Changing a minibinder against an SRPBCC family protein

The target was an SRPBCC family protein from Paracoccaceae, with this sequence: MKFSSQEDIEAPAQAVFAALCDHEQFQRVMQQRGIAMRRVDDRPEVGPGMAWEIDFKFRGRARKLRCLVTEVQAPERLGLSNESDGLTGDVAISVVTLAPNRSRLLVLVEMKPKNLSARLLLQSMRFAKGSLDRKFKSRLHDWAVQMCRSGQVNSG

The starting design was a 66-residue minibinder: VEDLADKAYALLGFLYLIFPFAGRNPKDWEEFEAWVERFADRVEREARRLLRELERRRRRRGRRRR

Folding the sequences together gives this model.
Amino acid sequence: MKFSSQEDIEAPAQAVFAALCDHEQFQRVMQQRGIAMRRVDDRPEVGPGMAWEIDFKFRGRARKLRCLVTEVQAPERLGLSNESDGLTGDVAISVVTLAPNRSRLLVLVEMKPKNLSARLLLQSMRFAKGSLDRKFKSRLHDWAVQMCRSGQVNSG
Amino acid sequence: VEDLADKAYALLGFLYLIFPFAGRNPKDWEEFEAWVERFADRVEREARRLLRELERRRRRRGRRRR
């Protein structure tokens, strides 16, 4: 199953990409929600092979997700591979310069099953794909707005 | 059936990650979690329907082959 969205952002591609790669800020946000996010690689800098384990509770059950950085081509491309319990998701992020202070953020997600239960789950999601697509776009838009607000506050 | 519910919850955890853009605004986070729970319930219901259909087809093929 594939889904994608794009947003035009009033910021340079380098600023958009820096916000996408701010893993420490993302980790702080997750910890405020009770979500543990830990590095599981020994790389000194951000690059392919950087990896995280993410532990959280959902509906009273402990869940685990693994996230692997597969591509970093600043400021244009970021690739992630995610895995949880027989479900994988590849995330391809592209940032395209439209003007000196205007960029286009494109995000493509592809989800794949590794077992029969995950296959059934993804088939069931097809009936609600329109709702998923709309939510994904809404979340990406909200992120873009918040990123610009944070940049304005910090620039001062 | 419970296995399917567990997979739906794993999927929702996965959606949290593919939406690493979760806002810092507590209201937006609560609305996202509520949406995720409703989406999981819908997906679980559809998965149970599909499982029942697959079981009916398996029983029919078993009878015809014997």

All structures and binding outcomes here were predicted by computation, and none was measured in an experiment.

1. The F14Y/R24P/F32L mutant was predicted to bind on a par with the baseline, at this point the starting design. In the binder's first helix, Tyr14 kept most of the pocket that Phe14 had occupied and added a hydrogen bond to the backbone of target Gly89, but let go of target Leu87 and Thr88. In the loop, Pro24 gave up the hydrogen bonds from Arg24 to target Gln146 and Ser150. In the second helix, Leu32 met target Arg139 as Phe32 had. Gains and losses may have cancelled, and the baseline stayed.

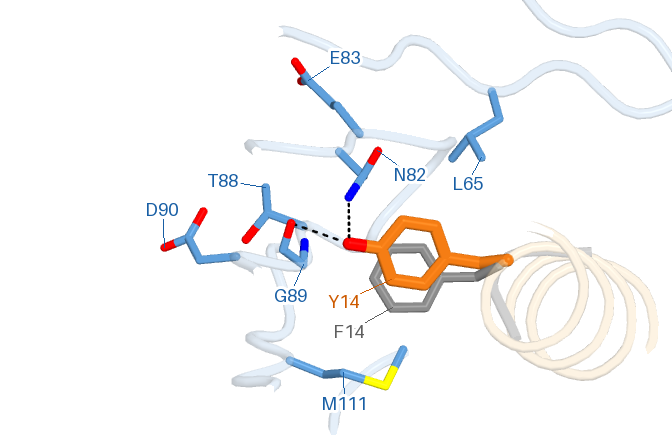
F14Y near target Leu65, Asn82, Gly89 and Met111, with the old side chain gray, the new one orange and the target's residues blue. In every panel, a dashed line is a polar contact in that particular model; only those that persist from model to model count as bonds in the text.

2. Against the target, G13A/G23V made for an essentially unchanged binder in the prediction. Gly13, in the first helix, had only grazed target Phe56 and Leu65, whereas the methyl group of Ala13 reached target Met111. Loop position 23 stayed at the margin as either glycine or valine, and its neighbor Arg24 lost a backbone hydrogen bond to target Gln146. Neither change was kept.

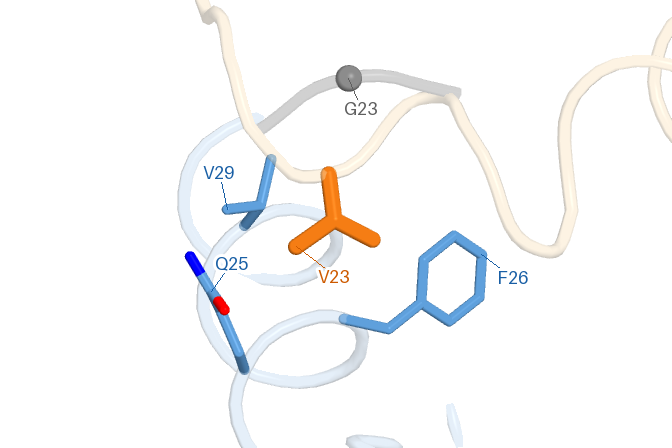
G23V beside target Gln25, Phe26 and Val29, with the old binder laid onto the new pose.

3. A10D/F21P yielded a binder predicted to grip the target more firmly than the baseline did. Ala10, in the first helix, had made little contact, while Asp10 formed a salt bridge with target Arg63 and lay against target Ser84. In the loop, Phe21 had reached target Leu20, Val107, Leu140 and Trp143. The smaller Pro21 rested on target Phe26 and Val29 instead, and binder Arg24 lost its contacts. The new charge pair and a stiffer loop were both plausible causes, but they were not tested apart. This mutant became the baseline.

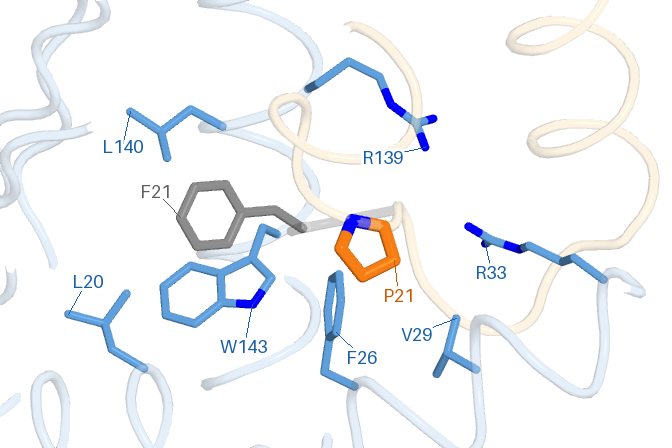
F21P among target Leu20, Phe26, Val29, Leu140 and Trp143.

4. For L17F/I18M/V43I, the predicted result was a loss of binding relative to the baseline. In the first helix, Phe17 added target Met37, Leu65 and Cys67 to the partners of Leu17, while Met18 kept target Val109 but lost Val91. In the second helix, Ile43 touched target Leu121 and Met125 just as Val43 had. Binder Phe32 and Ala47 also lost contacts, so the extra bulk may have disturbed the seating of that helix. A residue with more neighbors did not guarantee a better design, and the mutant was dropped.

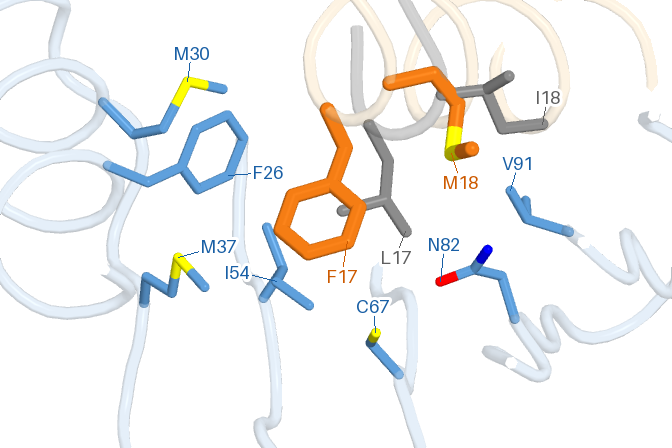
L17F and I18M near target Phe26, Met37, Ile54, Cys67 and Val91.

5. F19M/F32L/F39L made for a worse predicted binder. In the loop, Met19 kept target Phe136 and reached Arg139, but left target Phe3, Leu132 and Lys135. Leu32 still lay against target Arg139. In the second helix, Phe39 had covered target Met125, Ala128 and Leu132, whereas Leu39 only brushed Ala128. The salt bridge from binder Asp10 also disappeared. With three aromatic rings removed together, this mutant alone could not show which mattered, and the baseline stood.

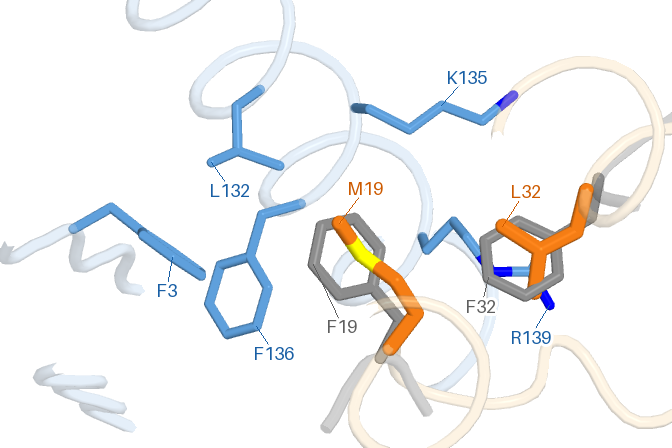
F19M and F32L near target Phe3, Leu132, Lys135, Phe136 and Arg139.

6. R24Y yielded a binder expected to hold the target about as firmly as the baseline. Arg24 no longer had a lasting partner on the target, and the tyrosine found target Gln32. Binder Asp28 gained a salt bridge with target Arg139 but also came near the like-charged target Asp142. This loop position appeared to tolerate quite different side chains, and the change was not adopted.

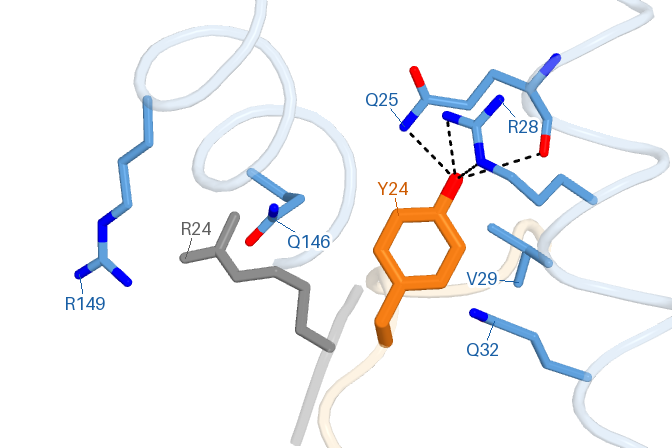
R24Y near target Gln25, Val29, Gln32 and Gln146.

7. With F39L alone, computed binding fell below the baseline. Leu39 kept target Leu132 but lost Met125 and Ala128. Nearby, binder Arg42 lost both its contact with target Ala128 and its hydrogen bond to the backbone of target Phe127. Leucine is hydrophobic too, but it probably lacked the reach and broad face needed to span this stretch of target helix. The result suggested that F39L had contributed to the loss in mutant 5, and Phe39 was retained.

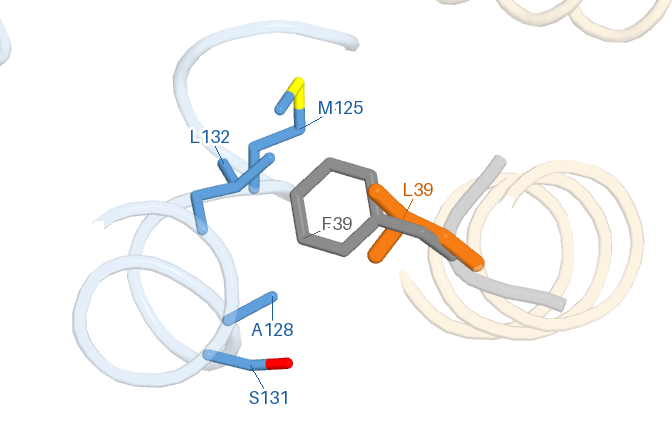
F39L facing target Met125, Ala128, Ser131 and Leu132.

8. Against the target, Y9A/F19Y/F39D made for a far worse binder in the prediction. The mutant could not be placed on the target with confidence, so only the old contacts offered clues. Tyr9, in the first helix, had lain against target Phe58, Arg59, Arg61 and Arg63, and alanine would remove most of that surface. Tyr19 would bring a hydroxyl group toward target Phe3 and Phe136, and Asp39 would put a charge on the nonpolar patch that Phe39 had covered. Any of these could have been costly, and none was kept.

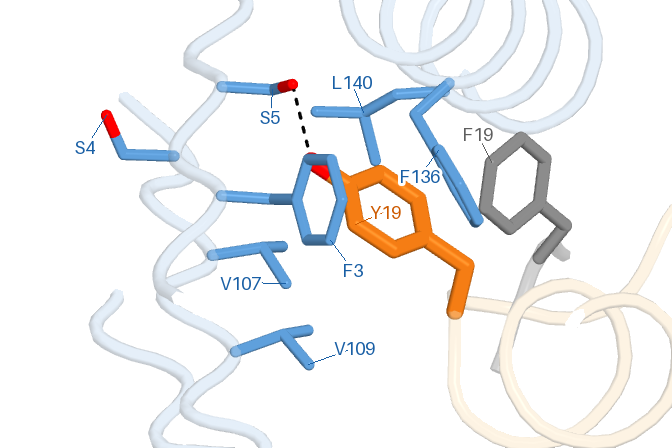
F19Y with target Phe3, Val107, Val109, Phe136 and Leu140.

9. E46M yielded a binder whose predicted grip was about as firm as the baseline's. Glu46, in the second helix, had only skimmed target Ser124. Met46 reached the ring of target Phe127, a suitable partner for methionine, but binder Arg42 lost its hydrogen bond to the backbone of that same residue. The exchange seemed roughly even, and Glu46 stayed.

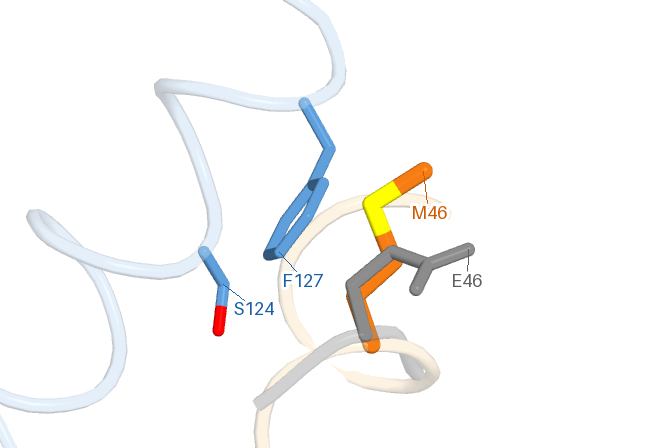
E46M beside target Ser124 and Phe127.

10. For K7M, the predicted result was a gain in binding over the baseline. Met7, in the first helix, touched the same target residues as Lys7: Gly86, Ser117, Ala118 and Leu121. Binder Tyr16 picked up target Ile35, but the contacts otherwise did little to explain the gain. A likely reason was that methionine filled this uncharged site without the cost of partly burying a positive charge. K7M was carried into the baseline.

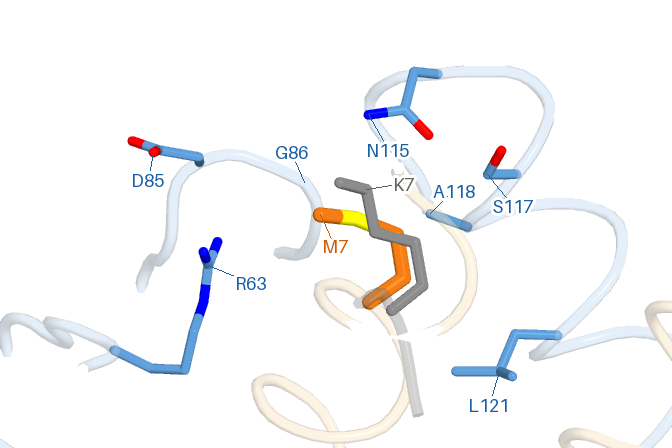
K7M near target Gly86, Ser117, Ala118 and Leu121.

11. G13A/F19M/R24P made for a better predicted binder. Ala13 settled against target Phe56 and Leu65, which glycine had only grazed. Met19 kept target Lys135, Phe136 and Arg139 while releasing Phe3 and Leu132, and Pro24 remained as peripheral as Arg24. Binder Asp10 gained a hydrogen bond to the backbone of target Gly86 and a contact with Leu87. Alanine may have steadied the helix and proline the loop. However, each change had appeared earlier in a mutant that tied or lost, so the credit belonged to the combination on this background. All three entered the baseline.

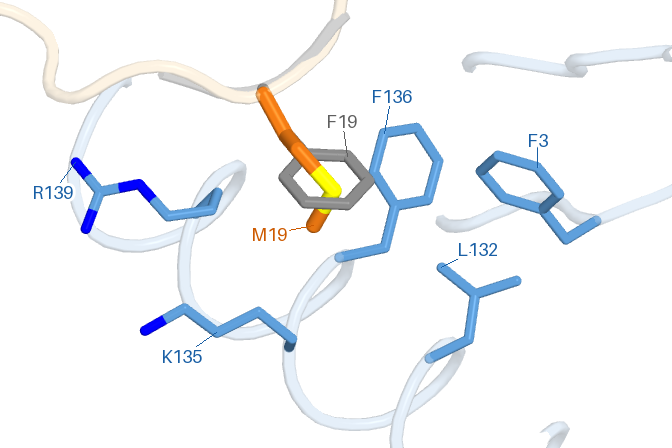
F19M near target Phe3, Leu132, Lys135, Phe136 and Arg139.

12. W29R yielded a binder predicted to grip the target far less firmly than the baseline. Trp29, early in the second helix, had lain across target Val29, Arg33 and Ile35. Arg29 kept only target Arg33, and several first-helix contacts were lost as well. The indole ring probably suited this site because it could cover nonpolar side chains and also lie against an arginine. The replacement abandoned that cover and set one positive charge beside another, and Trp29 was retained.

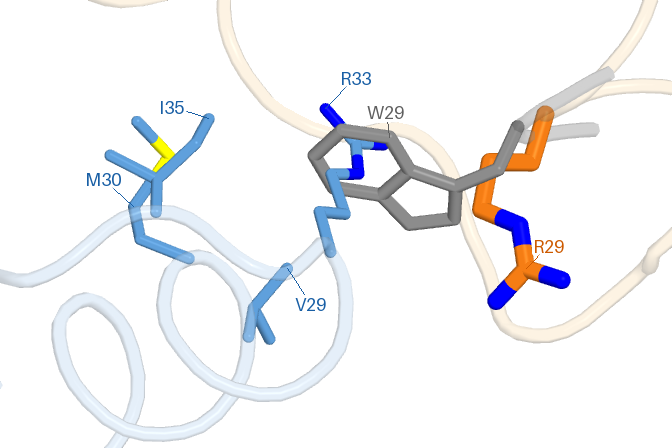
W29R beside target Val29, Met30, Arg33 and Ile35.

13. The F14Y/W29R mutant showed a large predicted loss of binding relative to the baseline. Arg29 again touched only target Arg33. Tyr14 held target Leu65, Asn82, Gly89 and Met111, but lost the contacts that Phe14 had made with target Glu83, Ser84, Leu87 and Thr88. Because W29R had caused a large loss by itself, this result said little about the tyrosine beyond its failure to compensate. The baseline stayed.

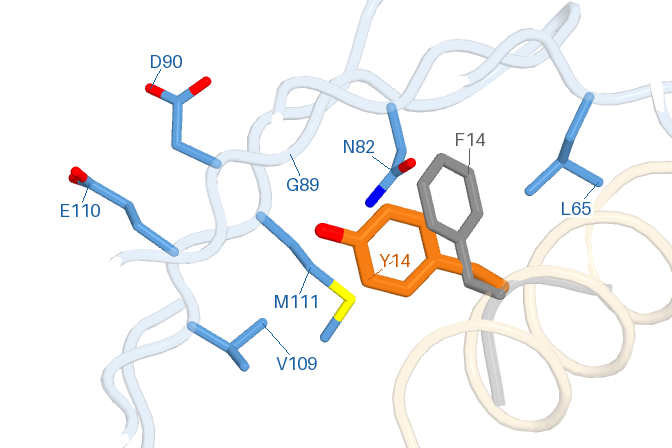
F14Y near target Leu65, Asn82, Gly89, Val109 and Met111.

14. R66Q left predicted binding essentially unchanged. Position 66 was the binder's last residue, and neither arginine nor glutamine made any lasting contact with the target. Removing one charge from this arginine-rich tail apparently mattered little, and the change was not kept.

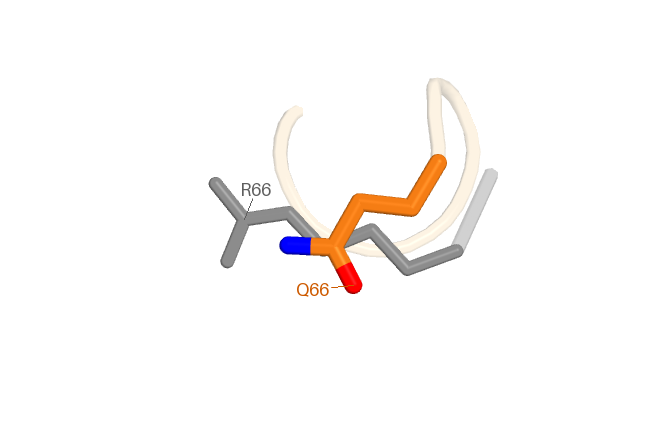
R66Q, with no target residue close enough to be drawn.

15. F14Y/D28R/E46A yielded a binder with a far weaker predicted grip than the baseline. Tyr14 formed a hydrogen bond to the backbone of target Asn82 but lost target Glu83, Leu87 and Gly89. In the second helix, Arg28 made a salt bridge with target Asp142 where Asp28 had had no regular partner, and Ala46 touched target Ser124 as Glu46 had. Binder Asp10 lost target Ser84 and Leu87. The hydroxyl may have unsettled the pocket, but F14Y had been part of a tie in mutant 1, so blame could not be assigned to it alone. The new polar contacts did not save the mutant, which was dropped.

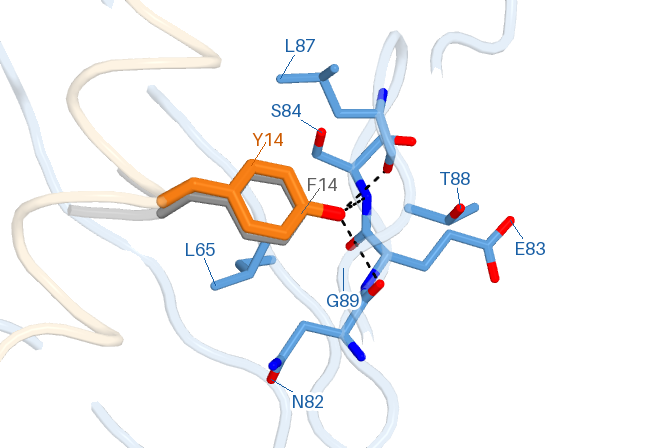
F14Y among target Leu65, Asn82, Ser84, Leu87 and Thr88.

16. For F32L alone, the predicted result was weaker binding than the baseline. Phe32 had no persistent target contact in this background and Leu32 gained one with target Arg139, so the local contacts did not explain the loss. Farther away, binder Phe14 lost target Leu65 and Leu87, and binder Asp10 also lost Leu87. The ring may have helped support the binder's own shape, although the tie in mutant 1 suggested that its importance depended on context. Phe32 stayed.

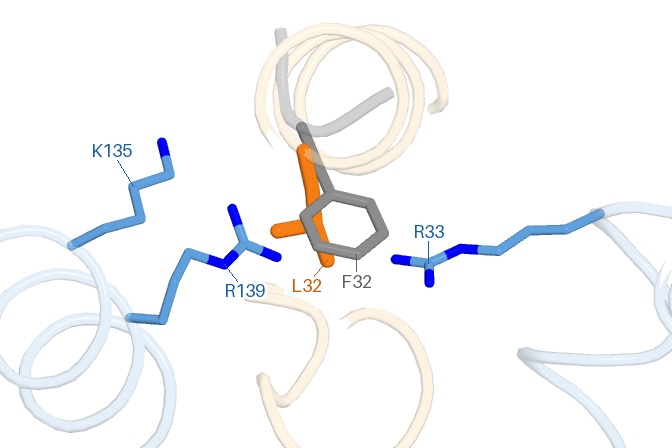
F32L near target Arg33, Lys135 and Arg139.

The best design overall was mutant 11, which carried K7M/A10D/G13A/F19M/F21P/R24P. It was predicted to bind far better than the starting design, with a confidently modelled interface. Its sequence was: VEDLADMAYDLLAFLYLIMPPAGPNPKDWEEFEAWVERFADRVEREARRLLRELERRRRRRGRRRR

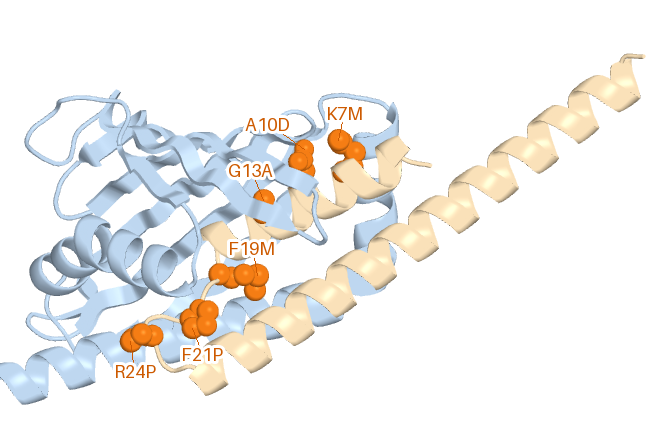
The whole final complex, with the target pale blue, the binder pale orange and the side chains that differ from the start as orange spheres.

For this target, the predictions favored a broad hydrophobic interface with large aromatic anchors. The clearest were binder Trp29, over target Val29, Arg33 and Ile35, and binder Phe39, over target Met125, Ala128 and Leu132. Phe32 was also preferred to leucine, despite little direct contact. In the first helix, Phe14 filled the pocket around target Leu65, Leu87 and Met111, and Tyr9 lay against target Phe58, Arg61 and Arg63, although neither was changed in isolation. Binder Leu11, Leu17, Ile18 and Val43 supplied further nonpolar contact.

Around these anchors, the predictions favored uncharged methionine over lysine at binder position 7, beside target Ala118. As parts of combinations, they favored aspartate at 10 facing target Arg63, alanine at 13 against target Phe56 and Leu65, and a loop with methionine at 19 and prolines at 21 and 24. Single changes at binder positions 24, 46 and 66 made little difference. The predictions argued against arginine at 29, a smaller or charged side chain at 39, and the combined replacements at 17, 18 and 43, and no mutant with tyrosine at 14 came out ahead. An added hydrogen bond or salt bridge was no assurance of better predicted binding, especially when the surrounding packing suffered.